A nanobody against a Mesorhizobium helix-turn-helix regulator

An arginine stood on one helix of the binding site, close to two valines and a loop leading to a glutamate. The target was a helix-turn-helix transcriptional regulator from Mesorhizobium, or possibly one domain of it, and the binder was a nanobody. All structures and binding effects here were computed, not measured.

Target: MTKVEHLTPHQSREARRLLNWSRVRLAVKSSLGEGTIGDFENGRRIPRSWKLAAMRQALEGAGVVFAVGGPKLSDPPKGEAGTATPDG

Starting nanobody: QVQLQESGGGLVQAGGSLRLSCAASGTIGSDSITGWYRQAPGKEREFVAAISRRGNADYADSVKGRFTISRDNAKNTVYLQMNSLKPEDTAVYYCAVLQFSGRDGDATYYWGQGTQVTVSS

Backbone model:
């Protein structure tokens, strides 16, 4: 019973800010187009549910937790910032 | 169909510079992203840098300030300028293009064969 990810534009932007990621990094990590992400984050278009899930999964895989009150980083990010072991 | 040809790898002393090139043949879509990845012996392939058709770039933290990705619109070529090289930059560097079969189409990664970069101390 996996719910469709209901990532919002604001959550996506805030998560990227926490990770110090551009839309380009989210694009390659989610296998989505930069334009698709940009249109979503700018409120121009809502992607299909699987694209929203892919974006959320990429952000969560990098250490973002979507909590009450907004996204935040989990314990020290695994391989993304301030660590010696980058994740590919 | 996209084919990628990397060049510019080689042996360099620590502190030196190299410029990698990735020439693409075929049609490159407007949402495509070209990136560089690297794999050292015994390690997982890791992201290095990527650039979109619009010129927006992103870098792994380990290379920020030392590497610059750029593109030549006329030549369908992406470059990775690698300065202040360190022994830990030693790896096979792969060019990859993330391409889409349309706005809602499937994503496909196309990969080059890789070029060796070796940084001696």
């Amino acid at each position: 019973m996996t719910k469709v990810e209901h990532l919002t534009p604001h959550q996506s932007r805030e998560a990227r800010r926490l990770l110090n990621w551009s839309r380009v990094r989210l694009a390659v990590k989610s296998s989505l187009g930069e334009g698709t992400i940009g249109d979503f984050e700018n409120g121009r278009r809502i992607p299909r549910s699987w694209k929203l899930a892919a974006m959320r999964q990429a952000l969560e895989g990098a250490g973002v937790v979507f909590a009450v009150g907004g996204p935040k980083l989990s314990d020290p990010p695994k391989g993304e910032a301030g660590t010696a072991t980058p994740d590919g | 169909q996209v084919q990628l040809q990397e060049s510019g790898g080689g042996l360099v002393q620590a502190g030196g510079s190299l410029r990698l090139s990735c020439a693409a043949s075929g049609t490159i879509g407007s949402d495509s992203i070209t990136g560089w990845y690297r794999q050292a012996p015994g390690k997982e392939r890791e992201f290095v840098a990527a650039i979109s058709r619009r010129g927006n770039a992103d870098y792994a933290d380990s290379v920020k300030g030392r590497f610059t990705i750029s593109r030549d619109n006329a030549k369908n070529t992406v470059y990775l300028q690698m300065n202040s090289l360190k022994p830990e930059d030693t790896a096979v560097y792969y060019c990859a293009v993330l391409q889409f079969s349309g706005r809602d189409g499937d994503a496909t990664y196309y990969w080059g064969q890789g070029t060796q970069v070796t940084v001696s101390s």

Numbering ran sequentially along each chain, without an antibody scheme. Each candidate carried swaps in the nanobody and was compared with the reference, the best design up to that point.

The first candidate swapped S to T at position 52 in CDR2 and D to T at position 104 in CDR3. Predicted affinity was about the same, and the reference stayed. T52 traded a hydrogen bond to the target's E34 for packing against V24 and E34, while T104 gave up salt bridges to the target's R45 and K51 and only grazed W50. Gains and losses may have cancelled.

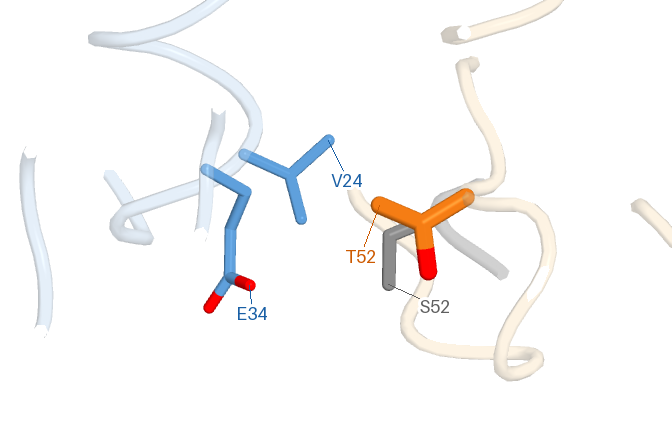
S to T at position 52 beside V24 and E34, with the old side chain gray, the new orange and target residues blue. Each close-up shows one of several predicted models, with close polar atoms joined by dashes; the text follows the consensus of the predictions, so the two can differ.

Next came I to Y at position 51, N to P at position 56 and D to S at position 58, all in CDR2, with Y to V at position 109 in CDR3. The modelled interaction got much weaker, and no reliable pose emerged. D58 had formed a salt bridge with the target's R25 and hydrogen bonds with S22, and N56 had bonded to the target's E34. Serine lacks the charge and proline the amide, though neither swap could be blamed individually.

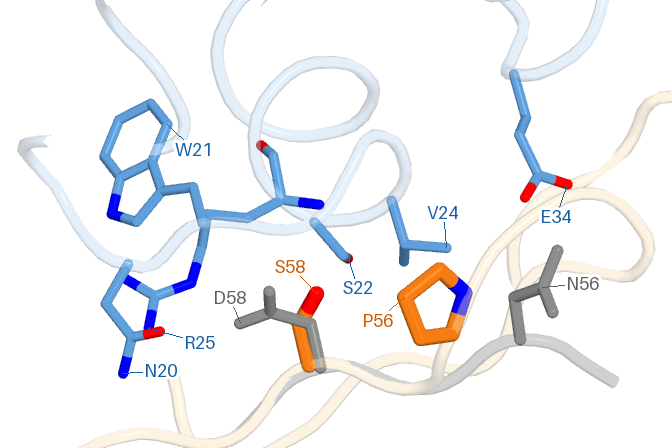
D to S at position 58 and N to P at position 56, overlaid on the earlier pose near S22, R25 and E34.

With R to N at position 54 in CDR2 and L to I at position 98 in CDR3, the nanobody was predicted to bind far worse. Position 54 still brushed the target's E34, but I98 merely skimmed V28 where leucine had rested against S31. The binder's D58 lost its bond to the target's S22 backbone, and D104 exchanged the target's K51 for R48. Isoleucine's earlier branching may have fitted poorly, or the arginine's charge may have mattered near E34.

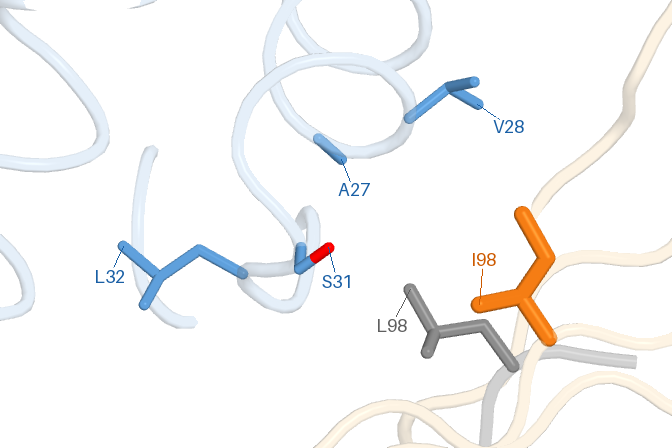
L to I at position 98 near the target's V28 and S31.

Another candidate combined R to K at position 54, D to V at position 58, D to N at position 104 and Y to V at position 109. Predicted affinity was much lower, and the complex could not be placed with confidence. Lysine conserved a charge, but the aspartates that had paired with the target's R25, R45 and K51 were gone, a plausible cause.

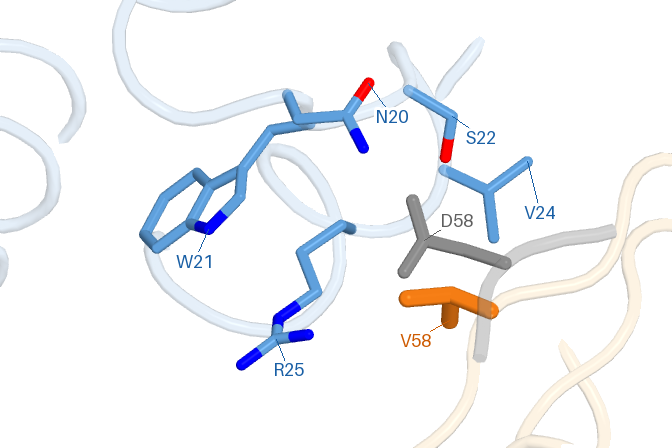
D to V at position 58 near the target's S22 and R25.

In CDR3, D to E at position 106 and Y to F at position 109 were predicted to improve binding, and this became the reference. Position 106 had no lasting target contact before or after. Phenylalanine, lacking the hydroxyl, gave up a hydrogen bond to the target's V28 backbone and lay lightly against V28 and S31. These contacts did not explain the gain.

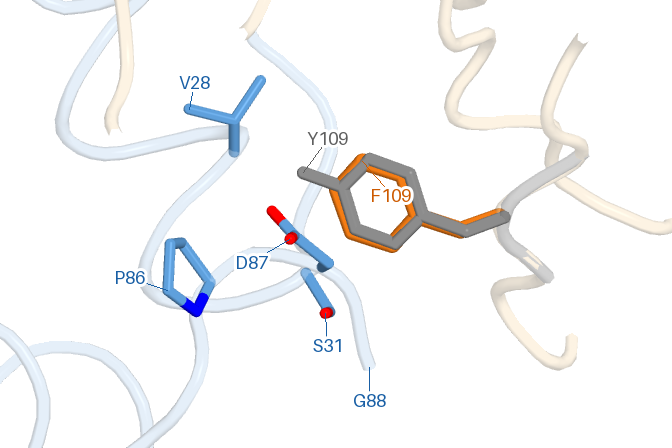
Y to F at position 109 near the target's V28, S31 and P86, with the old binder overlaid on the new pose.

The swaps D to E at position 58, L to F at position 98, F to V at position 100 and D to S at position 104 had a strongly negative predicted effect, leaving no trustworthy pose. L98 had lain against the target's V28, and F100, in CDR3, along S31, L32 and G33. Glutamate kept the charge at 58 but may have been too long to engage the target's S22 and R25 together.

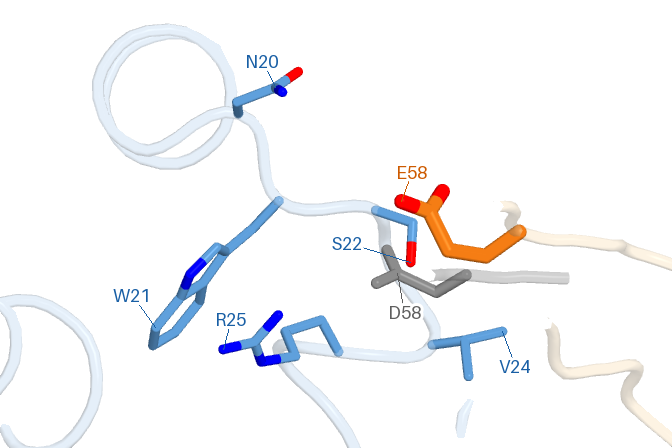
D to E at position 58 near the target's S22 and R25.

On its own, D to S at position 104 was predicted to impair binding. The salt bridge to the target's K51 vanished with nothing in its place, and the binder's L98 came away from the target's V28. Position 104 apparently helped to hold CDR3 against the site.

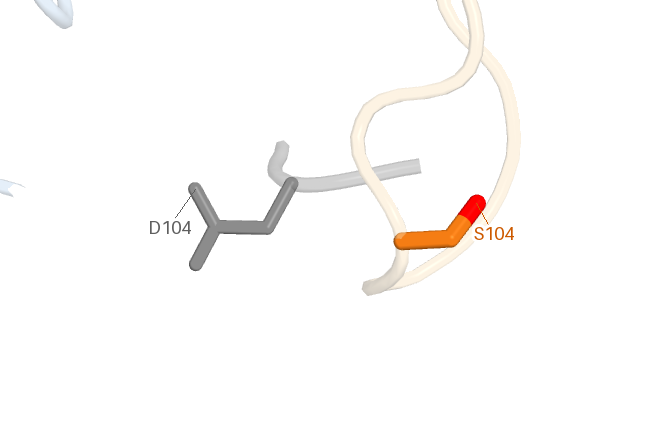
D to S at position 104, with the old binder overlaid on the new pose and no target residue close enough to draw.

After D to Y at position 58 and F to I at position 109, the modelled interaction got far weaker and the pose was uncertain. A bulky, neutral ring could not reproduce the salt bridge to the target's R25, and the aromatic side chain beside the target's V28 was lost as well.

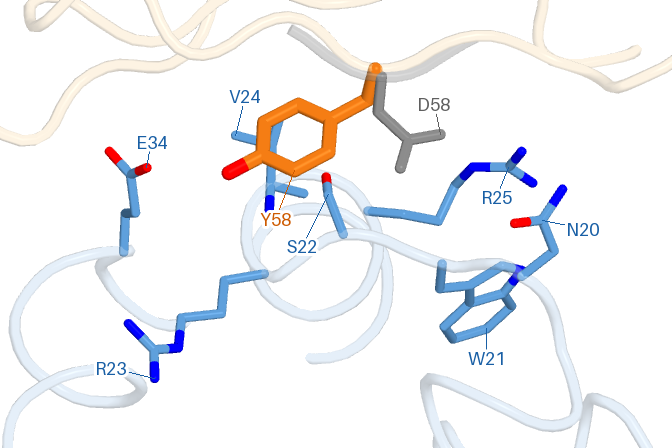
D to Y at position 58, overlaid on the earlier pose near the target's S22 and R25.

One candidate joined I to Y at position 33 in CDR1 with I to E at position 51, A to L at position 107 in CDR3 and F to H at position 109. It was predicted to bind much worse, with no dependable pose. I33 had sat against the target's V28 and A107 against S31, so larger side chains may have crowded both. I51 had made no stable contact, but a charge there might have disturbed the nanobody's own fold.

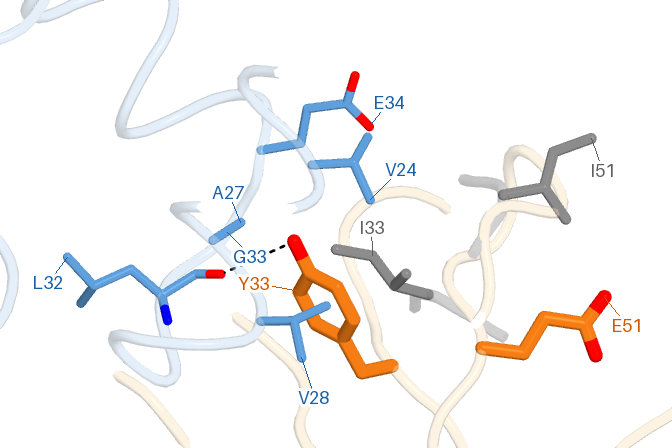
I to Y at position 33 and I to E at position 51 near the target's V24, V28 and E34.

For F to W at position 100 with D to E at position 104, predicted affinity was far lower, and the docking was unresolved. Both swaps kept the chemical class but added size, which perhaps did not fit along the target's S31 to G33 loop or beside K51.

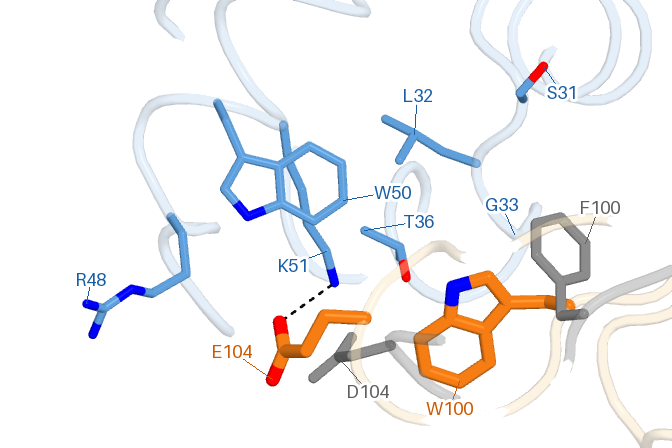
F to W at position 100 and D to E at position 104 near the target's S31, G33 and K51.

Together, N to K at position 56, Y to Q at position 59 in CDR2, A to L at position 107 and F to N at position 109 were predicted to impair binding severely. The pose moved, and K56 lay near the target's R23, a probable repulsion replacing a hydrogen bond to E34. Q59 kept its backbone bond to the target's R25 and L107 still met S31, but N109 lost contact. New contacts from CDR1 evidently did not compensate.

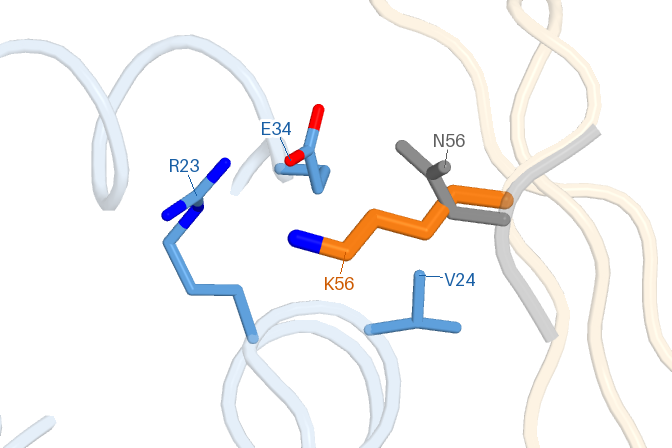
N to K at position 56 near the target's R23 and E34.

The predicted effect of D to I at position 58 and F to Y at position 100 was strongly negative, and no convincing pose was found. Isoleucine could offer neither charge to the target's R25 nor a side-chain hydrogen bond to S22. The added hydroxyl at 100 could not be judged separately.

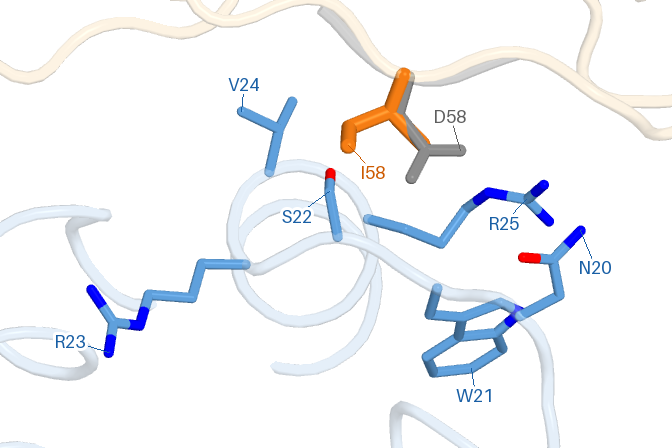
D to I at position 58, overlaid on the earlier pose near the target's S22 and R25.

A further candidate carried A to V at position 57 in CDR2, L to I at position 98, A to E at position 107 and F to V at position 109. Predicted affinity was much lower, without a credible pose. A57 had only grazed the target's S22, whereas the other swapped residues had bordered V28 and S31, where altered shapes and a new charge may have spoiled the fit.

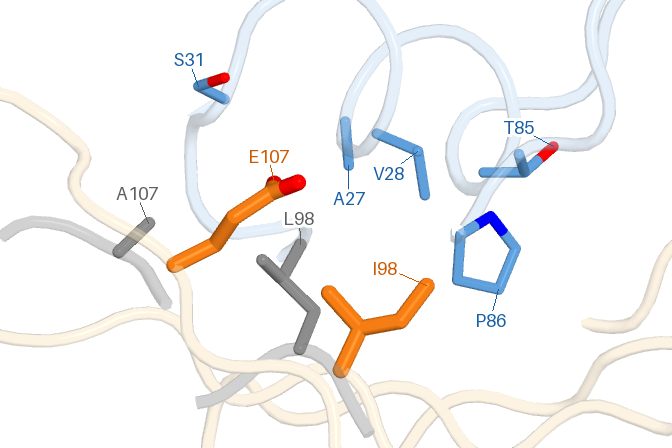
A to E at position 107 and L to I at position 98 near the target's V28 and S31.

With only S to N at position 52, the modelled interaction got stronger, making this the reference. Asparagine both hydrogen-bonded to the target's E34, as serine had, and packed against V24 and E34, as threonine had. That combination probably explained the gain. The binder's N56 released E34, while I33, L98 and F109 gained packing against the target's E34, S31 and V28, respectively.

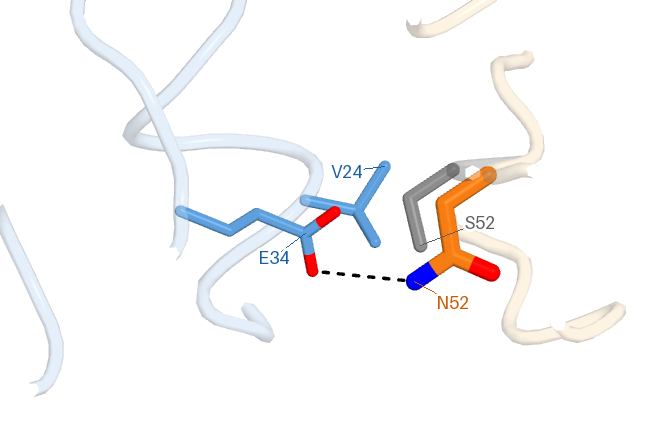
S to N at position 52 beside the target's V24 and E34.

When D to S at position 104 was paired with F to L at position 109, the nanobody was predicted to bind far worse. The pose shifted, the salt bridge to the target's K51 disappeared, and both L109 and L98 lost hold of the target's V28. The drop exceeded that for S104 alone, hinting that the ring mattered, although the reference had since changed.

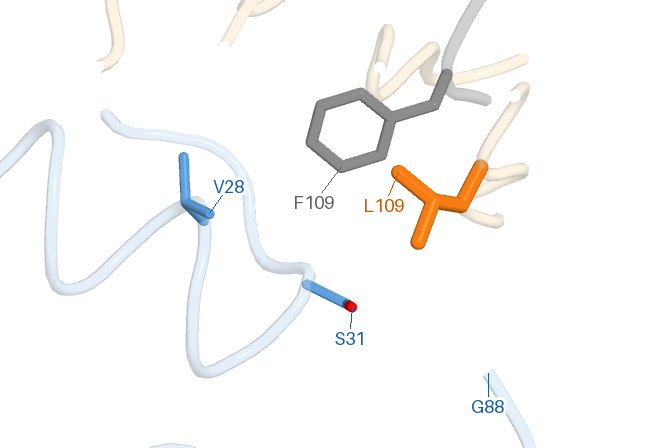
F to L at position 109 near the target's V28 and S31.

The swaps D to W at position 58 and F to K at position 100 were predicted to impair binding greatly, and the model gave no firm placement. Tryptophan removed the charge facing the target's R25, while lysine put a charge where a nonpolar ring had covered the target's S31 to G33 loop.

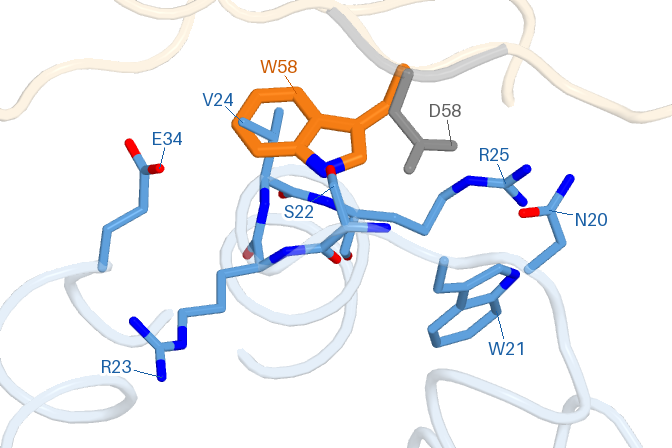
D to W at position 58, overlaid on the earlier pose near the target's S22 and R25.

For S to D at position 101 in CDR3, the predicted effect was negative. Neither residue held a target contact, but the binder's A107 came off the target's S31, suggesting an indirect change in loop shape.

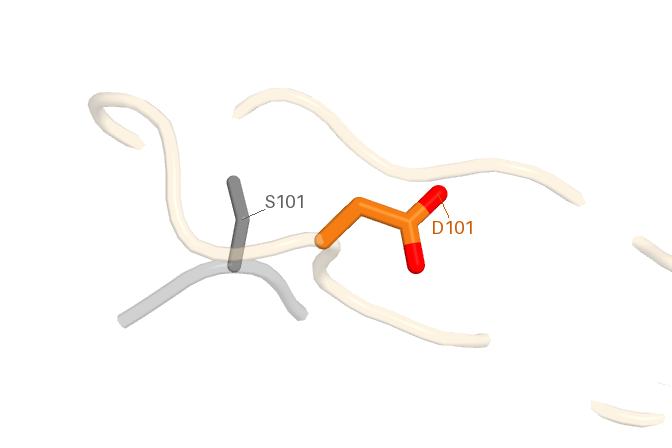
S to D at position 101, with no target residue close enough to draw.

Within CDR3, F to V at position 100, G to P at position 102, D to T at position 104 and A to G at position 107 were combined. Predicted affinity was higher, and this became the reference. In a shifted pose, V100 packed only against the target's G33, and T104 replaced the K51 salt bridge with a hydrogen bond through its backbone. G107 and G105 made backbone-to-backbone bonds with the target's S31 and G33, respectively, and E106 settled against the target's W50. P102 made no lasting contact but may have stiffened the loop. No single swap could be credited.

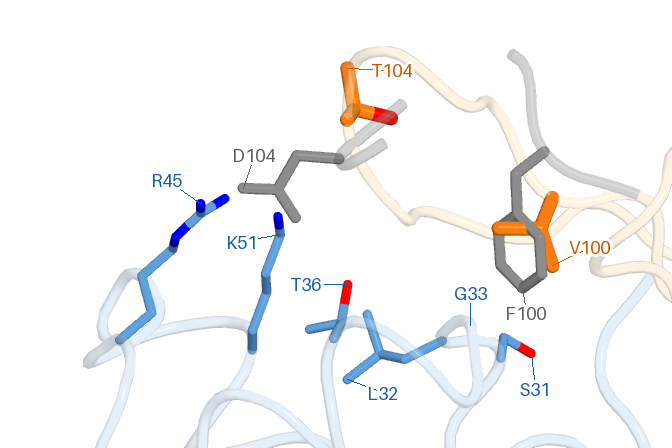
F to V at position 100 and D to T at position 104 near the target's S31, G33 and K51.

That candidate was the best overall, with a confidently modelled interface and much higher predicted affinity than the start. It carried N52, V100, P102, T104, E106, G107 and F109.

Final nanobody: QVQLQESGGGLVQAGGSLRLSCAASGTIGSDSITGWYRQAPGKEREFVAAINRRGNADYADSVKGRFTISRDNAKNTVYLQMNSLKPEDTAVYYCAVLQVSPRTGEGTFYWGQGTQVTVSS

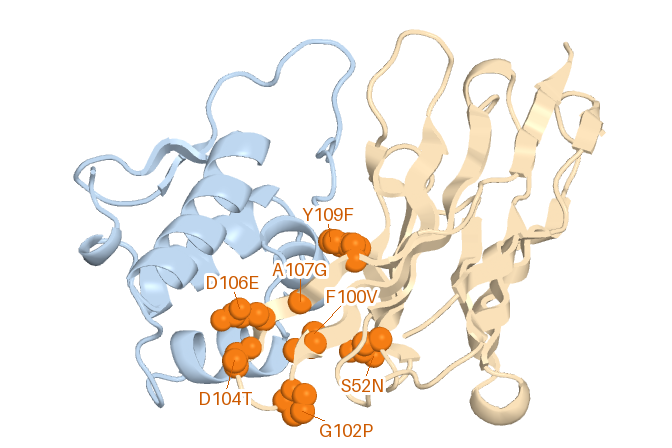
The final complex, with the target pale blue, the binder pale orange and side chains that differ from the start as orange spheres.

The predictions favored aspartate at binder position 58, facing the target's S22 and R25. Every candidate replacing it fared far worse, though always with other swaps present. The target's E34 was best served by asparagine at 52, with the binder's R54 adding a salt bridge in the final model. Around the target's V28, the models favored nonpolar I33, framework F47, L98 and F109. Along the target's S31 to G33 loop, they favored V100, P102, T104 and G107 as a set, in a CDR3 that bonded through its backbone. They argued against serine at 104 and aspartate at 101 and, less directly, against lysine at 56, isoleucine at 98, side chains larger than alanine at 107 and loss of the six-membered ring at 109.